# A minibinder for the ferredoxin subunit of a non-heme iron oxygenase

Let's begin with a tyrosine. It sits on a strand of our target, an aromatic ring in a neighbourhood full of aspartates and glutamates. That target is the ferredoxin subunit of a non-heme iron oxygenase from Actinomycetota, and facing it is a helical minibinder of 75 residues.

Here is the target: MSDKTVVSLCALDDLEDGGVRRFEIGNVELAVIRIGDDVYVLEDRCSHKDVPLSTGEVDADECQLVCSLHGAAFDLETGEAATLPATRPVPIYEIRVADGDVSVVLP

And here is the starting binder: GAFPLSPPEFRELIRRRLLREGFSPEIADVAADRMLEAYERAKRAGVRVSPEVLMLQKERRGLRVARRLRREAAQ

Here is the predicted structure of the unmutated complex.
Amino acid sequence: MSDKTVVSLCALDDLEDGGVRRFEIGNVELAVIRIGDDVYVLEDRCSHKDVPLSTGEVDADECQLVCSLHGAAFDLETGEAATLPATRPVPIYEIRVADGDVSVVLP
Amino acid sequence: GAFPLSPPEFRELIRRRLLREGFSPEIADVAADRMLEAYERAKRAGVRVSPEVLMLQKERRGLRVARRLRREAAQ
Repeated sequence: MSDKTVVSLCALDDLEDGGVRRFEIGNVELAVIRIGDDVYVLEDRCSHKDVPLSTGEVDADECQLVCSLHGAAFDLETGEAATLPATRPVPIYEIRVADGDVSVVLP
Repeated sequence: GAFPLSPPEFRELIRRRLLREGFSPEIADVAADRMLEAYERAKRAGVRVSPEVLMLQKERRGLRVARRLRREAAQ
């Protein structure tokens, strides 16, 4: 049963290239990452520690977000843990970029 | 549904795009291999994006990898 909700987040130009920005939509916490014209969305919670991923650093070459606390890295396309100490994936969300607007698809 | 191309078809699509952008065959091969690995990882993980978005993301990521490899070779 597909009950998807599309939520407008911001303009693409509001996101720094190579940066990450936190959004809160109801009870959902999102880390939104821009690399060039591509945008990725992860749940803003490191699966290793209870810390926002949005405080981390983007590794554009590896397409990963590196957690600030212990350097755990997560693949932006899959949410999978790429480096120890993280072992559990972080949820990802479908993103839509159209006419300079960025929106996310929530379940 | 987001992964209509076979592994060889996907790799060749990326490789040819990089050649059209002017990268050497050696760099295009390395970058395409890396993008194929990423494609297969996304498929196994069940990533749900449109095929069009997936391909654009992989092409752009492939270009970034190829540019880095070219810079490193020029050192």

Every structure and every shift in binding you'll hear about is a computed prediction, unconfirmed by measurement. In each round, a script mutates the best binder so far, which I'll call the baseline.

## The end of helix 2

Round 1 is Ala45→Phe, in the binder's helix 2. We can't say what the alanine touches, because the starting design has no reliable placement on the target. Relative to that start, the mutation makes a far better predicted binder, and it becomes our baseline. Phe45 lies against Thr78 and Glu80 in a target loop. Presumably the broad ring covers the threonine's methyl group and the glutamate's carbon stem, as alanine is too small to do.

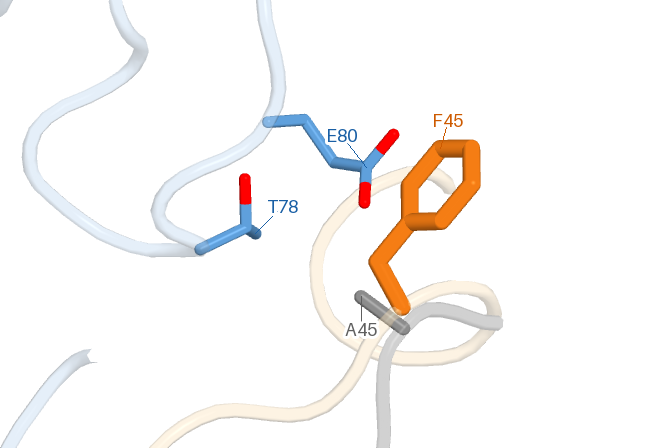
Ala45→Phe beside the target's Thr78 and Glu80, with the old side chain gray, the new one orange and target residues blue. Only one of the repeated predictions is pictured each time, with dashes for its possible hydrogen bonds; a bond that most other predictions lack is treated as absent in the text.

Round 2 pairs Phe45→Met with Val65→Ile. The phenylalanine rests on that same loop, while the valine, in helix 3, grazes the target's Asp61. The calculation suggests poorer binding, so we keep the baseline. Met45 holds the ring's partners and adds the target's Pro89, and Ile65 still only grazes. Elsewhere, binder Lys58 meets target Glu77, and binder Arg61 pairs with target Asp75. The contacts don't explain the decline, though a flexible chain may be a poor substitute for a ring.

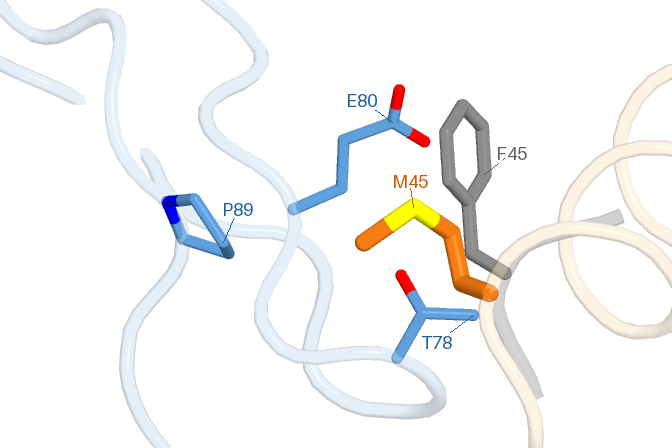
Phe45→Met with the target's Thr78, Glu80 and Pro89.

## Helix 3 and the stretch leading into it

Round 3 is Gln57→Arg, in helix 3, where the glutamine leans on the target's Asp38 and on Tyr40, our opening tyrosine. The modelled interface comes out better, and we carry Arg57 forward. It keeps that packing, hydrogen-bonds to the backbone of target Val39, and forms a salt bridge with target Glu77. Binder Arg34, Arg41 and Arg61 lose their salt bridges, to target Glu62, Asp75 and Glu77 respectively. Apparently a long, charged side chain that reaches both strand and loop is worth that price.

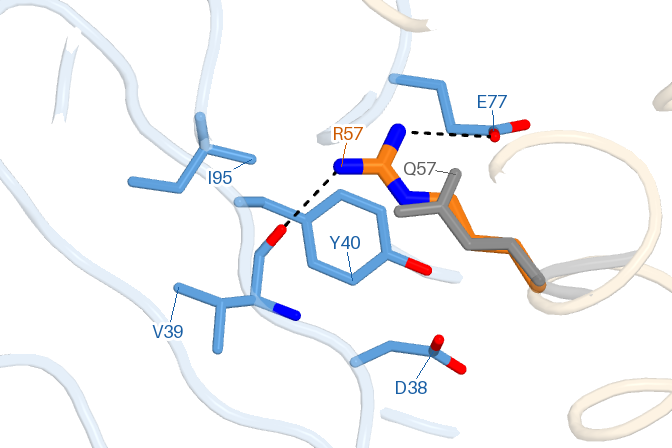
Gln57→Arg with the target's Asp38, Val39, Tyr40, Glu77 and Ile95.

Round 4, Arg48→His, takes us to the binder's loop between helices 2 and 3. The arginine lies along the target's Ile92, Tyr93 and Glu94. In the prediction, the mutation appears to compromise binding, and we leave it behind. Histidine touches the same residues, so my guess is that its shorter, mostly neutral side chain is less suited to the acidic Glu94.

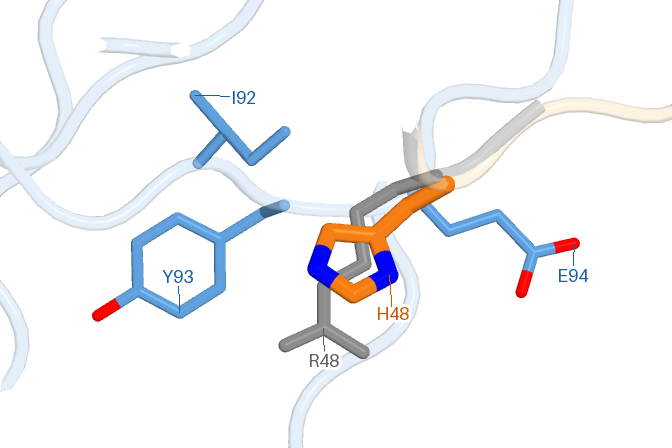
Arg48→His with the target's Ile92, Tyr93 and Glu94.

Round 5 combines Arg34→Trp and Phe45→Ala, both in helix 2. Arg34 has no lasting partner at this point, and Phe45 covers the target's Thr78 and Glu80. The model leaves affinity far lower than before, so the baseline stays. The binder no longer has a dependable position. Given round 1, I suspect the missing ring, but the tryptophan may contribute.

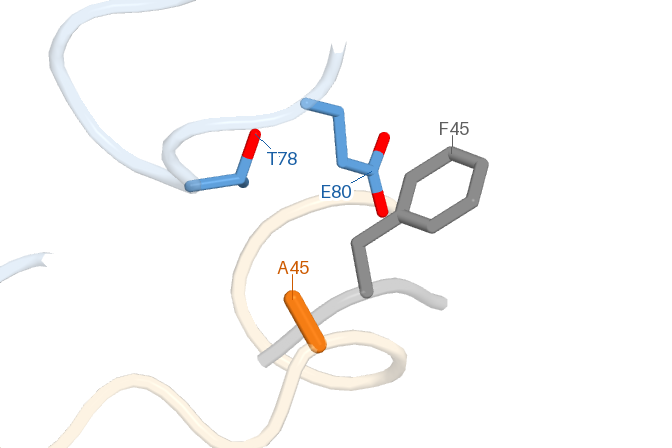
Phe45→Ala with the target's Thr78 and Glu80.

Round 6 makes two loop mutations, Val47→Leu and Val49→Tyr. Val47 presses on the target's Glu77, and Val49 just brushes its Ile95. Together they weaken predicted affinity greatly, and neither is kept. Again no trustworthy complex emerges. Perhaps the loop lacks room for larger side chains, though we can't say which one matters.

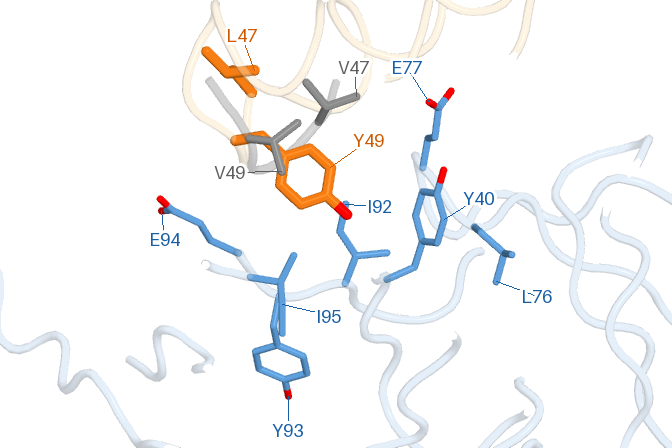
Val47→Leu and Val49→Tyr with the target's Tyr40, Leu76, Glu77 and Ile92 through Ile95.

Round 7 is Phe45→Asn, putting a small amide where the ring meets the target's Thr78 and Glu80. Against the baseline, this is a far poorer predicted binder, and we drop it. Asn45 still touches both residues and even hydrogen-bonds to Glu80, while binder Arg60 loses its packing on target Asp38. So a new hydrogen bond doesn't seem to repay the loss of a broad nonpolar face.

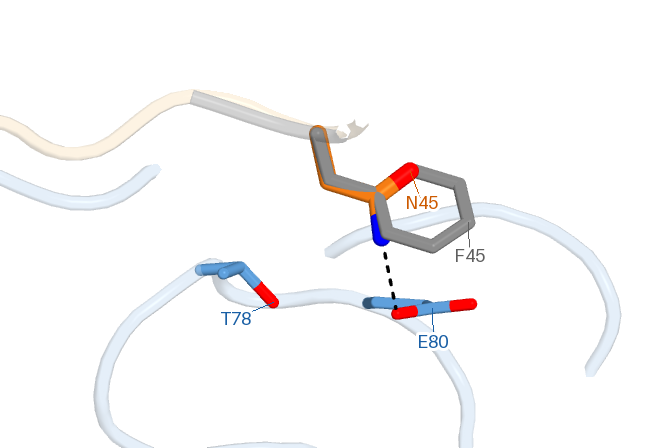
Phe45→Asn with the target's Thr78 and Glu80.

## The arginines of helix 3 and their neighbours

Round 8 brings Arg57→Lys and Arg64→Thr. Arg57 links the target's Asp38–Tyr40 strand to Glu77, and Arg64 rests on the target's Ile35. The calculation points to much poorer binding, so both arginines stay. The variant has no convincing placement. Lysine keeps the charge but lacks arginine's flat, multi-donor tip, and threonine is much shorter; either could be responsible.

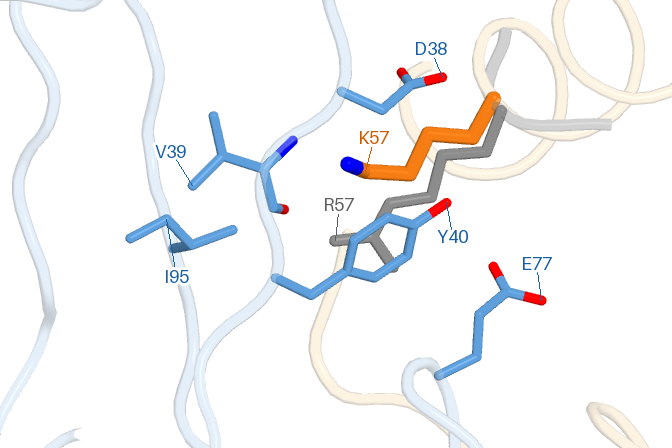
Arg57→Lys laid onto the earlier design's pose, with the target's Asp38, Val39, Tyr40, Glu77 and Ile95.

Round 9 pairs Arg57→Lys with Arg60→Lys. Next to Arg57's network, Arg60 lies against the target's Asp37 and Asp38, forming a salt bridge with the latter. The predicted interface is far worse, and the baseline holds. We have no credible complex to inspect, but notice that the net charge is unchanged. At one or both positions, arginine's shape and hydrogen bonding probably matter too.

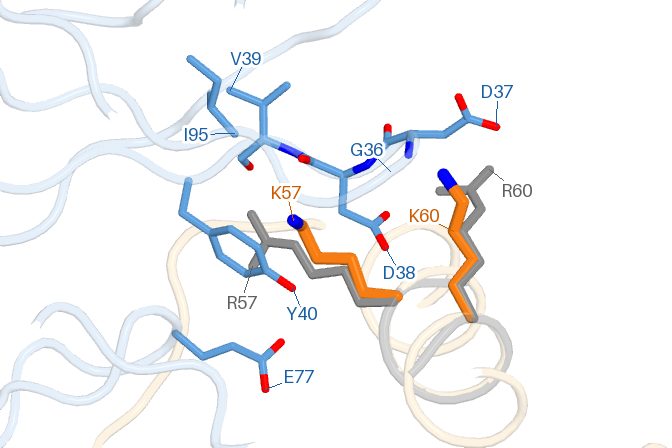
Arg57→Lys and Arg60→Lys laid onto the earlier design's pose, with the target's Gly36 through Tyr40, Glu77 and Ile95.

Round 10 is Arg57→Asn alone, replacing the side chain that spans the target's Asp38, Val39, Tyr40 and Glu77. This appears to compromise modelled binding severely, and it is set aside. The binder loses its defined position, and this time a single mutation accounts for it. Asparagine is neutral and shorter even than the original glutamine, so it probably can't cross from strand to loop.

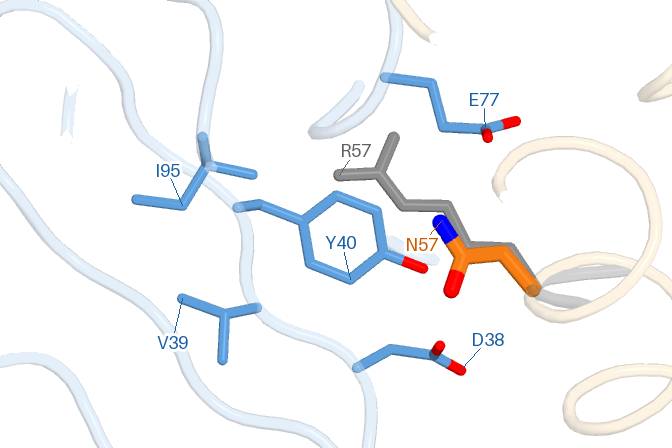
Arg57→Asn laid onto the earlier design's pose, with the target's Asp38, Val39, Tyr40, Glu77 and Ile95.

Round 11 combines Leu54→Arg and Arg64→Trp, both in helix 3. Leu54 lightly touches the target's Glu77, and Arg64 sits on its Ile35. The model puts affinity far lower than before, so we take neither. No reliable arrangement is found. An arginine near a glutamate sounds attractive, but losing leucine's nonpolar bulk, or fitting in a rigid tryptophan, may cost more.

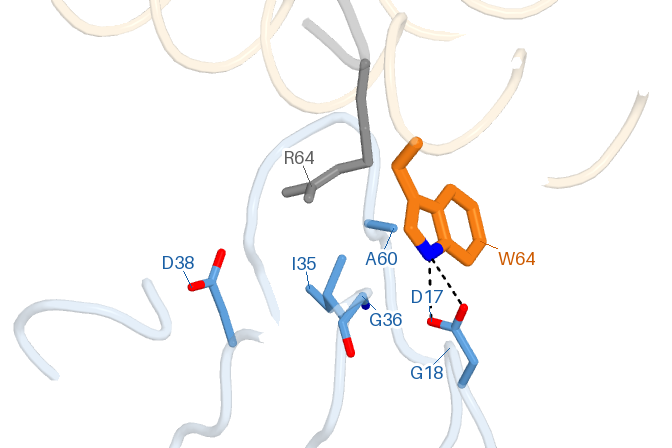
Arg64→Trp with the target's Asp17, Gly18, Ile35, Gly36, Asp38 and Ala60.

Round 12 pairs Arg48→Lys in the loop with Arg61→His in helix 3. Arg48 runs along the target's Ile92 to Glu94, while Arg61 touches its Cys63 and hydrogen-bonds to the backbone of its Glu62. The pair improves predicted affinity and gives us a new baseline. Lys48 keeps the same partners, and His61 bonds to the backbone of target Asp61 instead. Around them, binder Arg34 regains its salt bridge to target Glu62, Arg57 packs against target Glu77, and Arg64 bonds to the backbone of target Ala60. Helix 3 may be seated more snugly, but neither mutation can claim the credit alone.

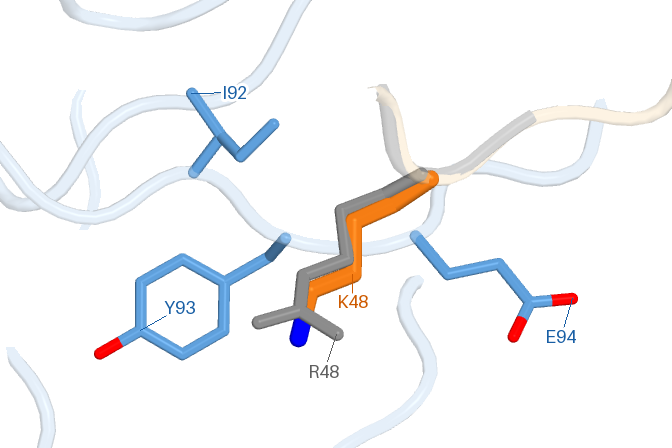
Arg48→Lys with the target's Ile92, Tyr93 and Glu94.

Round 13 is Arg57→Tyr with Arg60→Ile. These arginines form salt bridges to the target's Glu77 and Asp38 respectively, and Arg57 also holds the strand around Tyr40. Compared with our updated baseline, the variant is a far poorer predicted binder, and we discard it. Its placement is uncertain, plausibly because two neutral side chains now face an acidic surface.

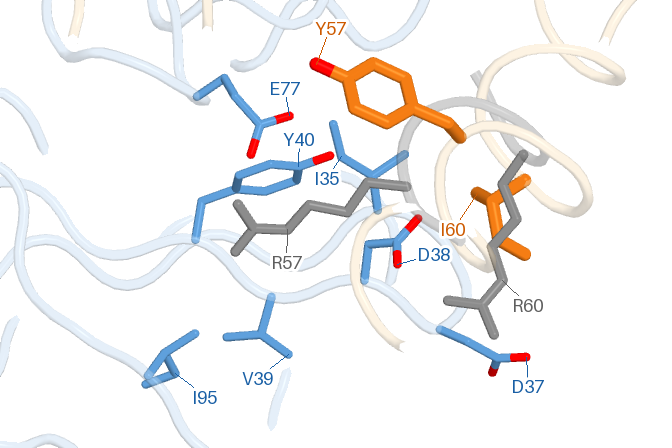
Arg57→Tyr and Arg60→Ile laid onto the earlier design's pose, with the target's Ile35, Asp37 through Tyr40, Glu77 and Ile95.

## Either side of the binder's loop

Round 14 makes Val53→Thr and Glu59→Val, at helix 3 positions with no persistent target contact. The calculation suggests much poorer binding, so the baseline stands. The new residues don't engage the target either, yet binder Leu54 and Arg57 both lose their packing on target Glu77. The effect looks indirect: threonine and valine branch close to the backbone, and may disturb how the helix sits.

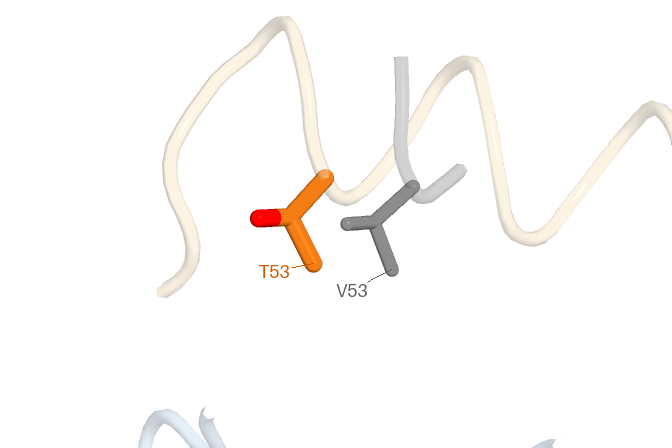
Val53→Thr, with no target residue close enough to be drawn.

Round 15 is Leu54→Phe, where the leucine now rests against the target's Glu77. The modelled interface is about equal to the baseline's, and we stay with leucine. Phe54 packs on the same glutamate, while binder Arg57 gives up its packing there. It seems a different large nonpolar side chain can do this job.

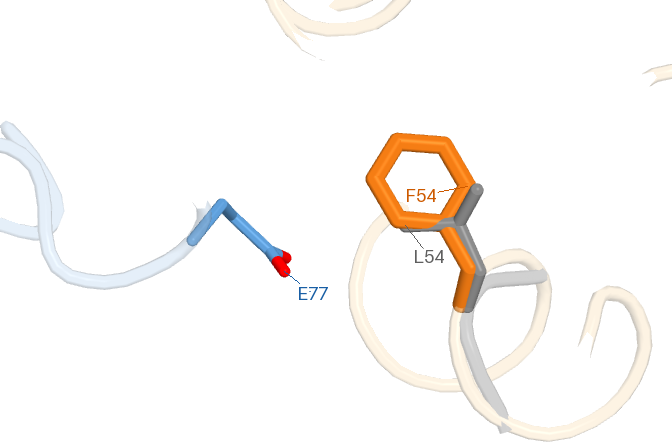
Leu54→Phe with the target's Glu77.

Round 16 is Lys43→Arg, in helix 2, where the lysine has no regular partner on the target. In the prediction this appears to be neutral, so Lys43 remains. The arginine finds no partner either, as you might expect of a like-for-like swap away from the interface.

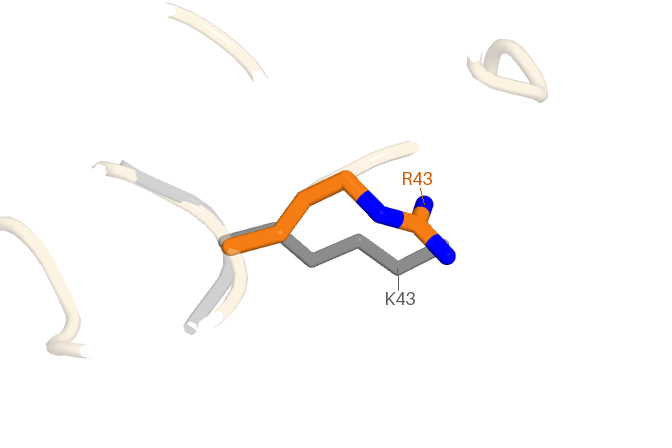
Lys43→Arg, with no target residue close enough to be drawn.

Round 17 is Leu54→Gln, again at the leucine that lies against the target's Glu77. The model leaves affinity far lower, and we reject the mutation. The binder has no settled position. With phenylalanine tolerated here, and both glutamine and the arginine-containing pair faring badly, I infer that position 54 needs nonpolar character, perhaps partly to support the binder's own fold.

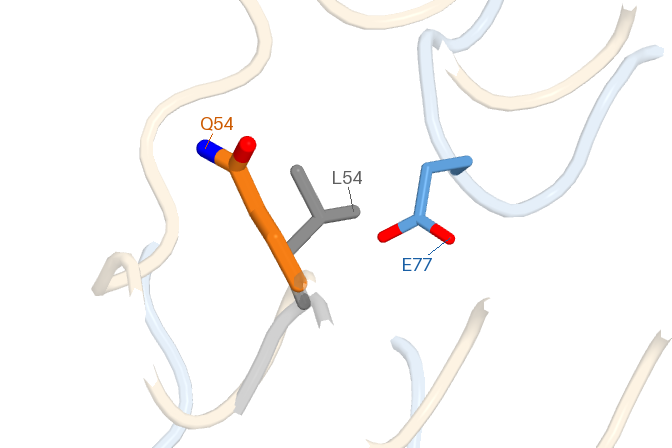
Leu54→Gln laid onto the earlier design's pose, with the target's Glu77.

Round 18 is Phe45→Leu, at the ring covering the target's Thr78 and Glu80. It weakens predicted affinity sharply, so phenylalanine stays. Leu45 touches both residues, and helix 3 even gains contacts: Arg64 packs on target Ala60, and Arg68 and Arg71 form salt bridges with target Glu62 and Asp61. Those gains don't explain the result. Taken with the alanine, methionine and asparagine variants, it suggests that this spot prefers a broad, flat ring.

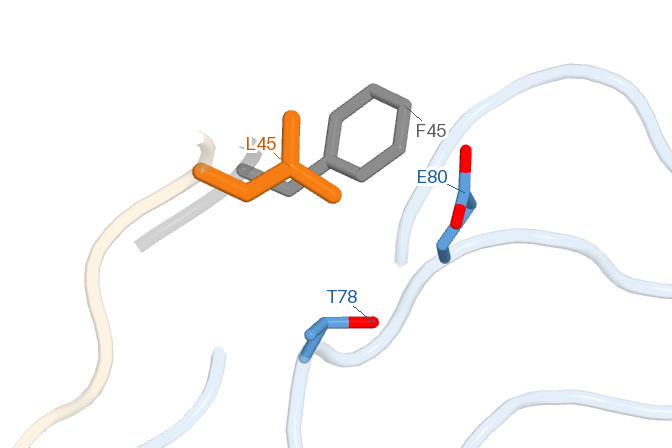
Phe45→Leu with the target's Thr78 and Glu80.

## The whole interface

Our best design, then, comes from round 12, and carries Ala45→Phe, Arg48→Lys, Gln57→Arg and Arg61→His. It is predicted to bind far better than the start, with a confidently modelled interface.

Here is its sequence: GAFPLSPPEFRELIRRRLLREGFSPEIADVAADRMLEAYERAKRFGVKVSPEVLMLRKERHGLRVARRLRREAAQ

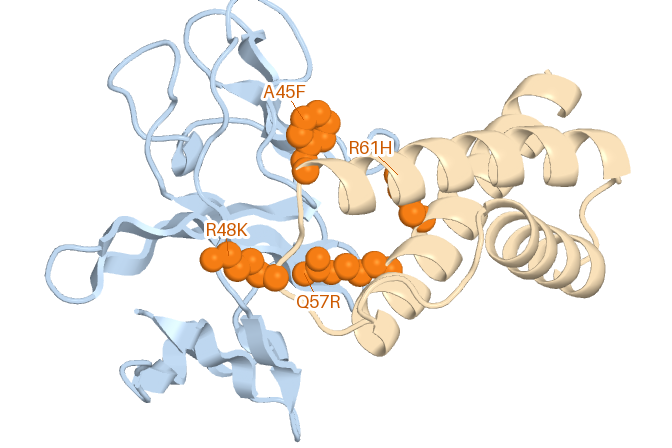
The final complex, with the target pale blue, the binder pale orange and side chains that differ from the start as orange spheres.

So what does this target want? The predictions favor two anchors on the binder: phenylalanine at 45, over the target's Thr78 and Glu80, and arginine at 57, reaching from the target's Tyr40 strand to Glu77. Around that glutamate, they favor a large nonpolar residue at 54, with Val47 and Lys58 alongside. At 48, a long, positive side chain seems to suit the target's Ile92 to Glu94.

Further contacts come from binder Arg34, Arg60 and Arg68, which pair with target Glu62, Asp38 and Asp61, and from His61 and Arg64, which bond to the target's backbone. None of these was mutated alone, so their individual worth is less certain.

The predictions argue against giving up the ring at 45, replacing the arginine at 57, or putting a polar residue at 54 or histidine at 48. They also discourage enlarging both loop valines together, and assuming that helix 3 positions with no target contact are free to change. And be wary of choosing a variant for its extra contacts: at this site, the right side chain at each anchor appears to matter more.